An arginine stands on one of the strands of our target, a cyclic nucleotide-binding protein from Bacteroidota, offering a positive charge in a site otherwise rich in acidic and hydrophobic side chains. Facing it is a 63-residue minibinder, two helices joined by a long loop.

Here is the target: MKILNPFKKTYDHKQVVLFKFLKEIKLFEQLSFEQLSHFVPFMHMRVYKKDEVVFFRDDPSHALYLTQRGEISLTIDIQDRFESLGILTENKSFGDNALIPDARRIYNAVVASEKAQIYVIPQINIFEIFDHYPKIKAKVLESYTQQQNDYVARLFSTYKTNFGFFDLGHVYGKM

And here is the starting binder: SELIRFRRAYLERLLRARRNGQPIFSDGGDDDPSPSPDVDRRLINEYIARAEAKLRELLARQQ

The predicted pose of the binder on its target:
């Protein structure tokens, strides 16, 4: 302990390690350590083995996942084949639409490394934090919205390059 | 098929978690108790039922 201030909140080393991990995650980059501290009690560690499924596409989205260690393959099932959308490594979140109510998983998440250490934050606790701390909600959802805008921009770019995969007029008009 | 293998393994993990009283969102260590055991129990049952239905659907397509 290097600071002796009786009016300032102090955190133990385990908490600070978690705060530094969370600050590396895009969703949480705008939050102070004090704001991050509200999530820590609900960060549950799960250990996965290679080829274990974290969730399947179209399942209810009830938790946010944060990769501490390992690699997570994001896939979509097309005609009973898994097609890769990409691989996430440490300090990345996935299943991010758990930040909004009634969402369903838009991809499969499968462990690609021999082991993965993943923090799980239940949606119910995220919503409790959001209800109690509107500033935390605003910052997290701003980061989420920026990421979704970037996703949509990449999809439109891919459509211009790869016409056969999307009917954007059909999809966009039905929204 | 590989999709059926993944679906079976996932269902088996859920069934084992329910049998062992493991929380749905953690590995259930002494330092990681569920904050809402009733919610956990409802969600694990819901996830198992969904996993069973999805597996049944896939197996029927192989017929």
């Amino acid at each position: 302990m290097k600071i002796l201030n009786p009016f300032k909140k102090t955190y133990d080393h385990k908490q600070v390690v978690l705060f530094k991990f969370l600050k590396e995650i895009k969703l949480f980059e705008q939050l102070s350590f004090e704001q991050l501290s509200h999530f820590v009690p609900f960060m549950h560690m799960r250990v996965y083995k290679k080829d274990e499924v974290v969730f399947f596409r179209d399942d209810p989205s009830h938790a946010l996942y944060l990769t501490q260690r390992g690699e997570i393959s994001l896939t979509i099932d097309i005609q009973d084949r898994f097609e890769s959308l990409g691989i996430l490594t440490e300090n990345k979140s996935f299943g991010d639409n758990a930040l909004i109510p009634d969402a369903r998983r838009i991809y499969n998440a499968v462990v690609a490394s021999e082991k993965a250490q993943i923090y799980v934050i239940p949606q119910i606790n995220i919503f409790e934090i959001f209800d109690h701390y509107p500033k935390i909600k605003a910052k997290v959802l701003e980061s989420y919205t920026q990421q979704q805008n970037d996703y949509v921009a990449r999809l439109f770019s891919t459509y211009k390059t790869n016409f056969g995969f999307f009917d954007l007029g059909h999809v966009y008009g039905k929204m | 098929s590989e999709l059926i293998r993944f679906r079976r393994a996932y269902l088996e993990r859920l069934l084992r978690a329910r049998r062992n009283g493991q929380p749905i969102f953690s590995d259930g260590g002494d330092d990681d108790p569920s904050p809402s055991p009733d919610v956990d129990r409802r969600l694990i049952n819901e996830y198992i039922a969904r996993a069973e239905a999805k597996l049944r659907e896939l197996l029927a397509r192989q017929q």

That arginine is the target's Arg46, and it meets the binder's loop. The binder's first helix lies across target Val53, Phe56 and Phe82, while its second runs past target Asp58, Asp59 and His62. Every structure and binding outcome we discuss is computed rather than measured. Each mutant is built on the best design so far, which we call the template.

## Positions 7, 13 and 43

Compared with the template, the binder carrying glutamate in place of Arg7, methionine in place of Arg13 and lysine in place of Leu43 shows a large loss of predicted affinity. In the first helix, Arg7 normally rests on target Phe56, and Arg13 forms a salt bridge with target Glu52. Removing both positive charges near an acidic surface may hurt, but we have no reliable structure to check.

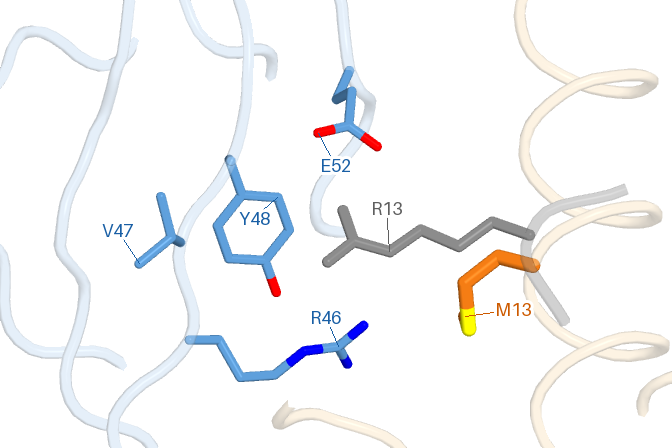
Methionine (orange) in place of Arg13 (gray), overlaid on the template's pose, with target Arg46 and Glu52 in blue. Dashes in these pictures mark polar contacts in a single prediction; the text follows the consensus of the predictions, so the two can differ.

## Positions 7, 24 and 27

Take phenylalanine in place of Arg7, valine in place of Ile24 and glutamate in place of Asp27: computed affinity falls far below the template's. In the loop, Val24 keeps the backbone hydrogen bond to target Arg46, but the longer Glu27 loses the salt bridge to it. Phe7 still touches target Phe56, while binder Phe6 leaves that ring and binder Tyr47 leaves target His62. The damage seems spread out.

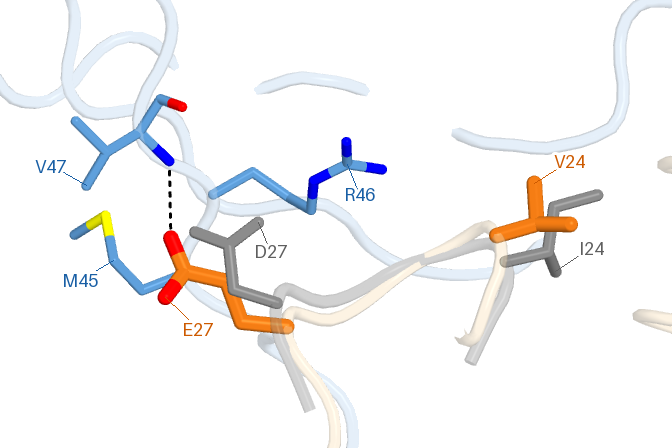
Glutamate in place of Asp27 and valine in place of Ile24, beside target Arg46 and Val47.

## Positions 7, 13 and 39

If we put leucine in place of Arg7, tryptophan in place of Arg13 and phenylalanine in place of Val39, binding is expected to drop sharply. Trp13 lies against target Arg46, relieving a close approach of positive charges, but it cannot pair with target Glu52. Binder Asp27 also loses its salt bridge to Arg46. Hydrophobic bulk is apparently a poor exchange for these charge pairs.

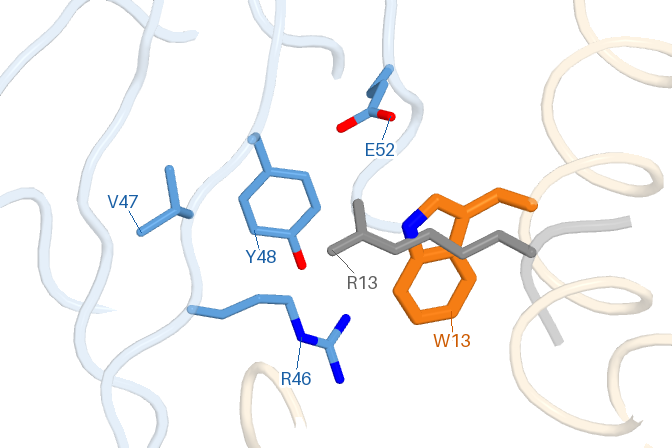
Tryptophan in place of Arg13, near target Arg46 and Glu52.

## Along the first helix

Histidine in place of Phe6, with proline in place of both Tyr10 and Arg13, strongly disfavors modelled binding. In the template, the rings at 6 and 10 cover target Val53 and Phe56. The mutant cannot be placed with confidence. Proline lacks the backbone hydrogen a helix needs, so two of them probably disrupt this one.

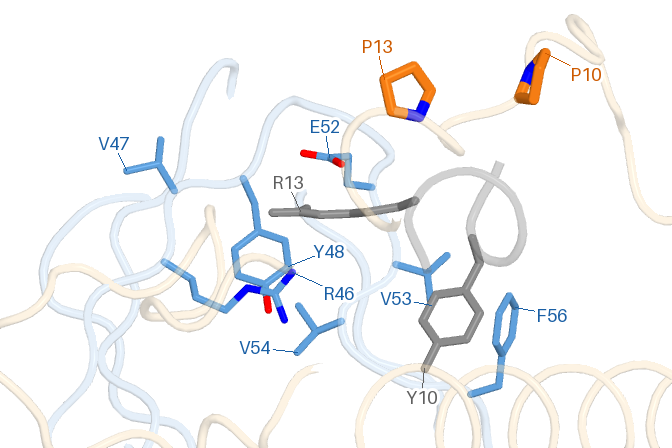
Prolines in place of Tyr10 and Arg13, overlaid on the template's pose near target Glu52, Val53 and Phe56.

## Positions 6, 25 and 27

With leucine in place of Phe6, methionine in place of Phe25 and threonine in place of Asp27, the binder is predicted to fall well short of the template. The loop's Phe25 nestles among target His62, Ala63, Val120 and Pro122, whereas methionine here reaches only His62 and Pro122. Neutral Thr27 gives up the salt bridge to target Arg46, and Leu6 loses target Asp51. Any of these could contribute.

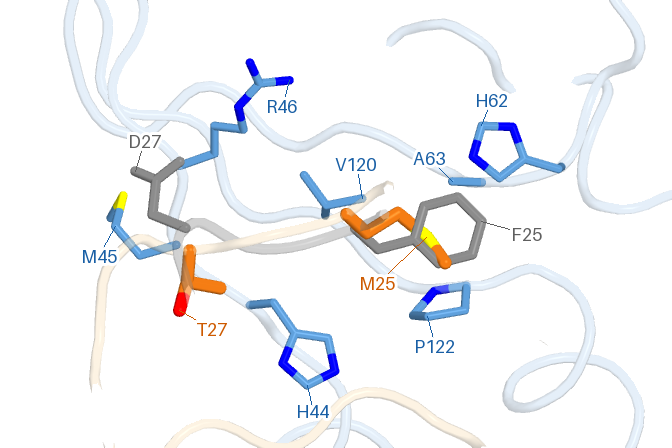
Methionine in place of Phe25 and threonine in place of Asp27, with target Arg46, His62 and Pro122.

## Positions 3, 5 and 27

Here we examine methionine in place of Leu3, histidine in place of Arg5 and methionine in place of Asp27. Predicted binding is diminished. Early in the first helix, Met3 adds contact with target Asp77 and Arg81, while position 5 stays off the interface. The cost more likely comes from Met27, which cannot form the salt bridge to target Arg46, and from hydrogen bonds lost at target His44 and His62.

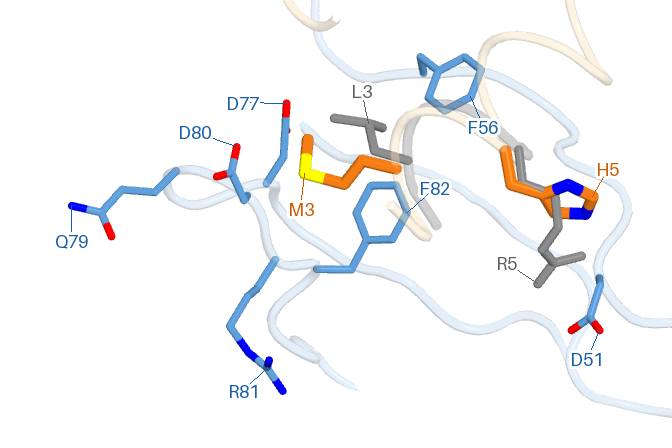
Methionine in place of Leu3 and histidine in place of Arg5, with target Asp77, Asp80 and Phe82.

## Positions 10, 43 and 50

Against the template, the binder carrying lysine in place of Tyr10, phenylalanine in place of Leu43 and glutamine in place of Arg50 shows much lower computed affinity. Lys10 trades packing on target Val53 for hydrogen bonds to the backbone there. On the second helix, Phe43 settles against target His62, but Gln50 loses the salt bridges to target Asp58 and Asp59. The loop also slips, with binder Ile24 releasing target Arg46.

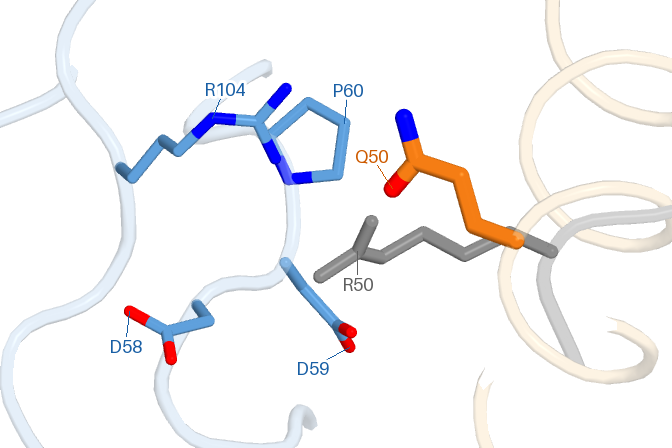
Glutamine in place of Arg50, facing target Asp58, Asp59 and Pro60.

## Back to 6, 25 and 27

Now consider tryptophan in place of Phe6, threonine in place of Phe25 and phenylalanine in place of Asp27: modelled affinity decreases steeply. Trp6 reaches target Val110 but leaves Asp51 and Phe56. Little Thr25 no longer touches target His62 or Ala63, and Phe27 only grazes target Arg46. A ring at 27 seems no substitute for one at 25.

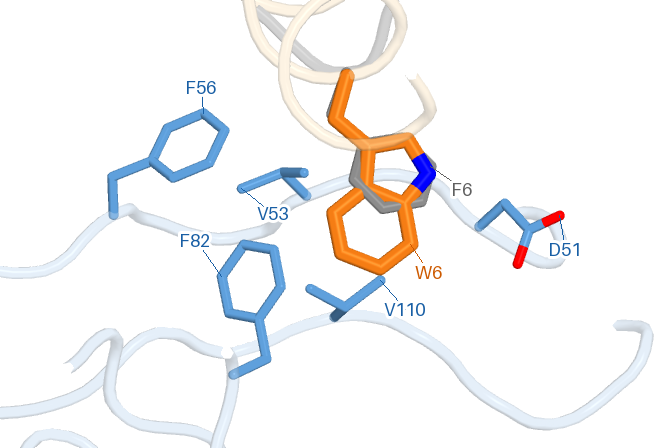
Tryptophan in place of Phe6, among target Val53, Phe56, Phe82 and Val110.

## Positions 3, 13 and 25

If we put phenylalanine in place of both Leu3 and Arg13, and tyrosine in place of Phe25, predicted binding goes down a long way. Phe3 broadens its contacts, but Phe13 forfeits the salt bridge to target Glu52. Tyr25 shifts from target His62 and Ala63 toward His44, perhaps because its hydroxyl fits poorly where phenylalanine sits.

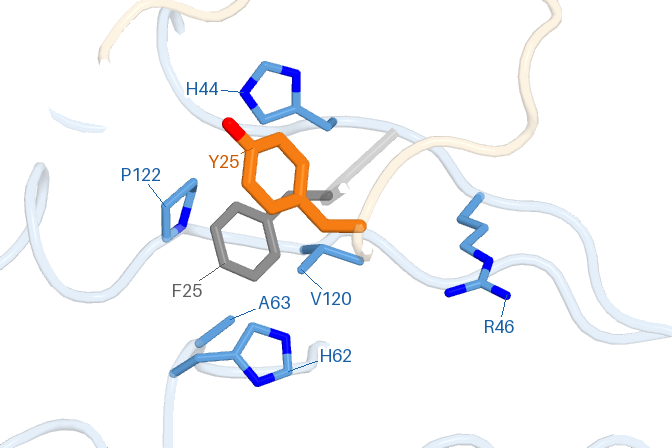
Tyrosine in place of Phe25, with target His44, His62, Val120 and Pro122.

## Positions 22, 26 and 54

Valine in place of Gln22, leucine in place of Ser26 and aspartate in place of Lys54 together heavily disfavor computed binding. Leu26 keeps the contact with target His44, and the other two positions have little contact to lose. Yet binder Ile24 lets go of target Arg46, and binder Phe25 of target Pro122. The loop may be reshaped, and Asp54 may also repel target Asp58.

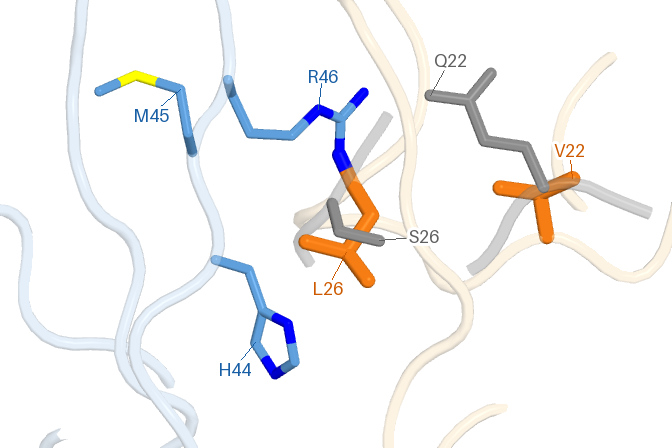
Leucine in place of Ser26 and valine in place of Gln22, near target His44 and Arg46.

## Positions 24, 27 and 50

With leucine in place of Ile24, proline in place of Asp27 and leucine in place of Arg50, the binder is predicted to roughly match the template, which we keep. Leu24 preserves the backbone bond to target Arg46, and Leu50 still touches target Pro60. The salt bridges from 27 and 50 vanish, so neither looks indispensable, although a new hydrogen bond from binder Tyr47 to Pro60's backbone may compensate.

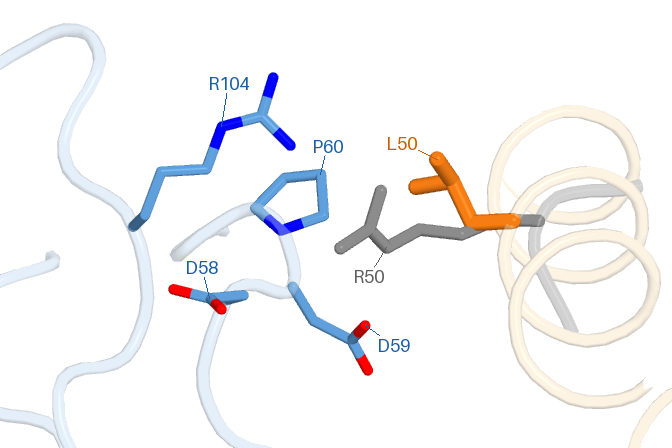
Leucine in place of Arg50, beside target Asp58, Asp59 and Pro60.

## Positions 5, 39 and 50

Next we examine valine in place of Arg5, with asparagine in place of both Val39 and Arg50. Modelled binding is essentially unaffected, and the template stays. Asn50 holds just a hydrogen bond to target Asp59, but binder Lys54 takes over the salt bridge to target Asp58, and Asn39 meets target Ile124. The second helix seems able to redistribute its contacts.

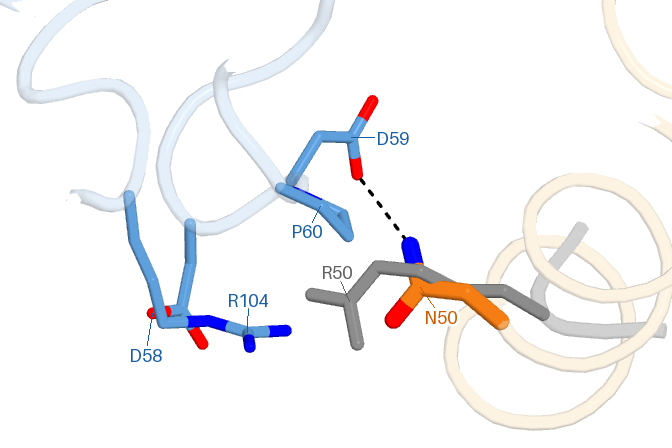
Asparagine in place of Arg50, near target Asp58 and Asp59.

## Positions 5, 10 and 50

Relative to the template, the binder carrying phenylalanine in place of Arg5, histidine in place of Tyr10 and glutamine in place of Arg50 loses predicted affinity. Phe5 makes no lasting contact, and Gln50 hydrogen bonds to target Asp58, Asp59 and Arg104. His10 keeps target Phe56 but loses Val53. Since 5 and 50 tolerate other swaps, the smaller ring at 10 is the likeliest cause.

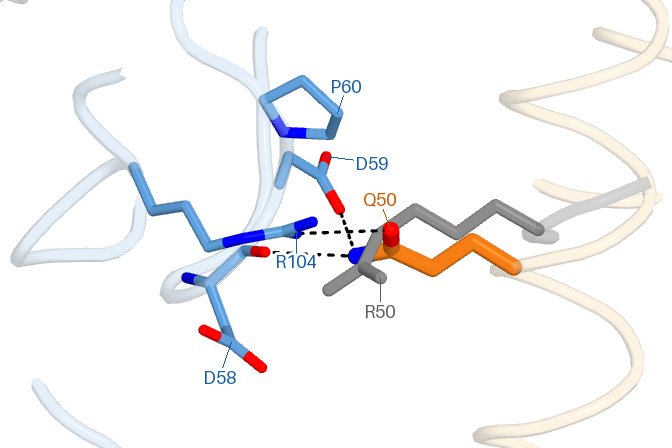
Glutamine in place of Arg50, with target Asp58, Asp59 and Arg104.

## Positions 13, 25 and 43

Take valine in place of both Arg13 and Phe25, with asparagine in place of Leu43: computed affinity drops far below the template's. No trustworthy complex emerges, so we can only infer why. Valine has no charge to offer target Glu52, and is probably too short to span the hollow between target His62 and Pro122.

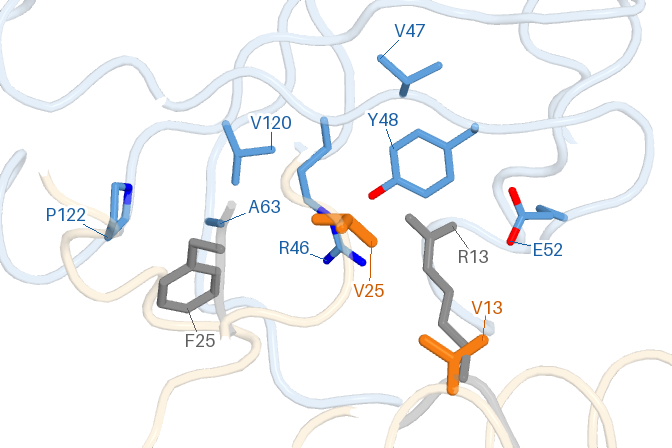
Valines in place of Phe25 and Arg13, overlaid on the template's pose near target Glu52, Val120 and Pro122.

## Positions 17, 27 and 32

If we put glutamine in place of Ala17, glutamate in place of Asp27 and asparagine in place of Asp32, binding is expected to go up. Gln17 reaches from the first helix to hydrogen bond with target Arg46, which alanine's methyl group cannot do. This time Glu27 keeps the salt bridge to that arginine. Asn32 leaves target His44 to rest on Pro41 and bond with the target backbone at Val40 and Met43, a job that suits an amide. We cannot apportion the credit, and all three swaps enter the template.

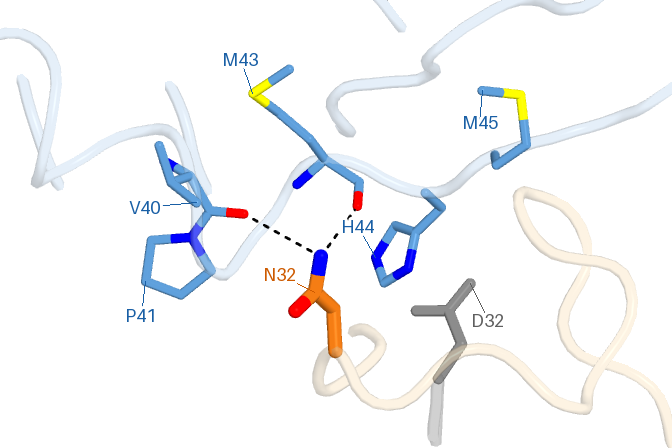
Asparagine in place of Asp32, beside target Val40, Pro41, Met43 and His44.

## Positions 6, 33 and 35

Tyrosine in place of Phe6, glutamate in place of Pro33 and leucine in place of Pro35 together favor predicted binding. Tyr6 keeps phenylalanine's partners. Where the loop's prolines only brush the target, Leu35 now lies on target Pro122, and Glu33 sits against target Pro41 and Phe42, its backbone hydrogen bonding to Pro41 and His44. Replacing proline frees a backbone NH, which plausibly helps. Binder Asn32 loses its bond to target Val40, but this mutant becomes the template.

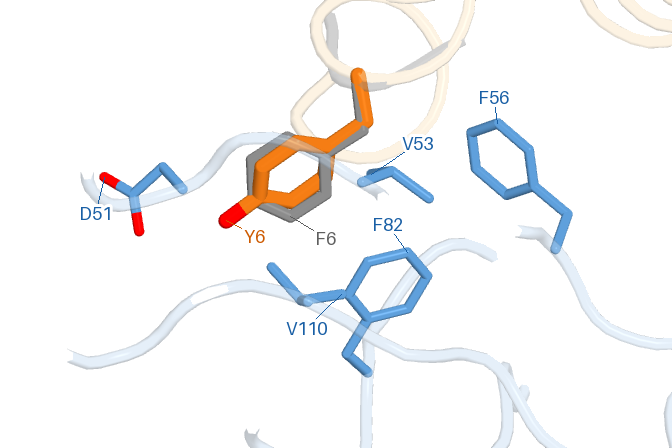
Tyrosine in place of Phe6, among target Asp51, Val53, Phe56 and Phe82.

## Positions 3, 43 and 61

With tyrosine in place of Leu3, phenylalanine in place of Leu43 and isoleucine in place of Arg61, the binder is predicted to underperform the template. Tyr3 adds contact with target Phe56 and Asp77, and Phe43 with target His62 and Ile124. Near the end of the second helix, however, Ile61 abandons the salt bridge to target Asp80, which may outweigh the added packing.

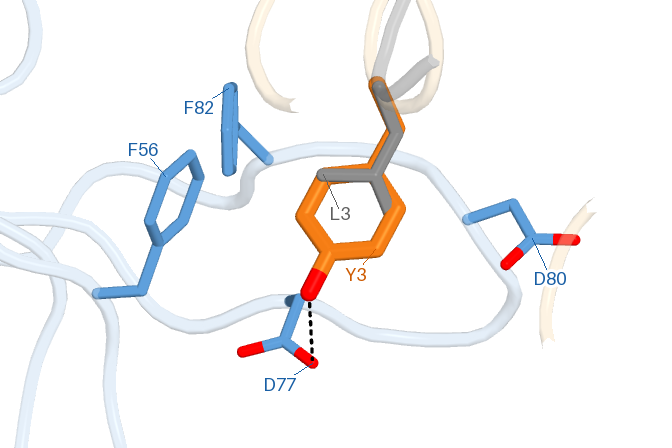
Tyrosine in place of Leu3, with target Phe56, Asp77, Asp80 and Phe82.

## Positions 7, 13 and 25

Here we examine phenylalanine in place of Arg7, lysine in place of Arg13 and methionine in place of Phe25. Computed binding is greatly diminished. Phe7 and Met25 retain the old partners, so their contacts explain little. Lys13 still pairs with target Glu52, but the template's Arg13 also touches target Tyr48 and bonds to the backbone of target Val47, and lysine does neither. Binder Gln17 loses target Arg46 too. Charge alone may not suffice at 13.

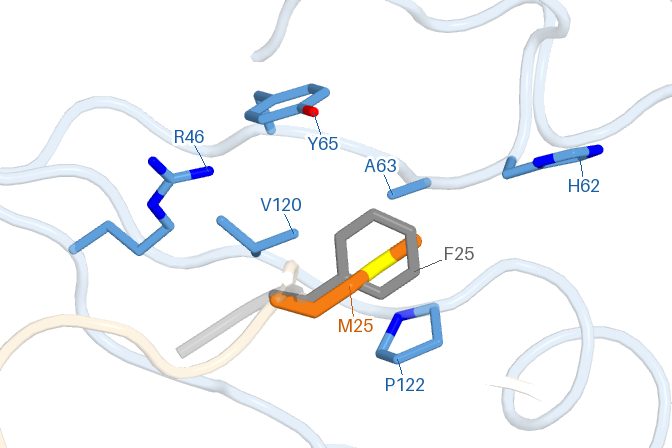
Methionine in place of Phe25, among target His62, Ala63, Val120 and Pro122.

## What the target wants

The best design carries Tyr6, Gln17, Glu27, Asn32, Glu33 and Leu35, and is predicted to bind far better than the start.

Its sequence is: SELIRYRRAYLERLLRQRRNGQPIFSEGGDDNESLSPDVDRRLINEYIARAEAKLRELLARQQ

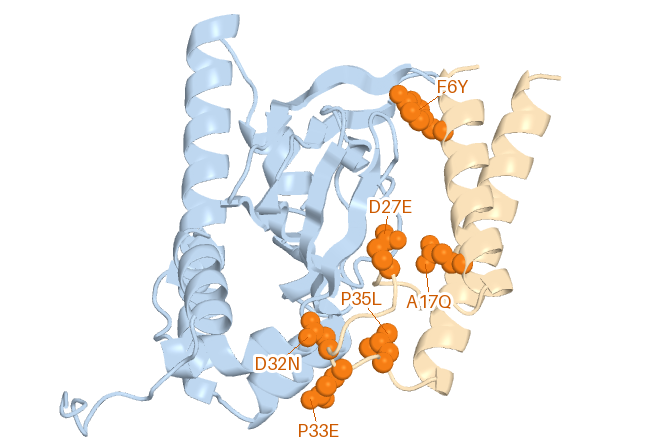
The whole complex, with the target pale blue, the binder pale orange and the side chains that differ from the start as orange spheres.

Because the swaps always come in groups, our lessons about single positions are inferences. On the first helix, the predictions favor phenylalanine or tyrosine at 6 and tyrosine at 10, covering target Val53 and Phe56, with arginine at 7 alongside and arginine at 13 facing target Glu52. In the loop, they favor phenylalanine at 25, seated among target His62, Ala63, Val120 and Pro122. Every mutant that alters 7, 13 or 25 has much weaker predicted binding.

Around target Arg46, the preference is for polar partners: glutamine at 17, the backbone at 24 and an acidic residue at 27, though proline can pass there. Further along the loop, it is for an amide at 32, an available backbone at 33 to pair with target Pro41, and leucine at 35 against target Pro122.

On the second helix, position 50 can accept neutral side chains, while Tyr47 against target His62 and Arg61 against target Asp80 look worth keeping. Above all, the predictions discourage prolines within the first helix, replacing the ring at 25, and trading the charge pair at 13 for hydrophobic bulk.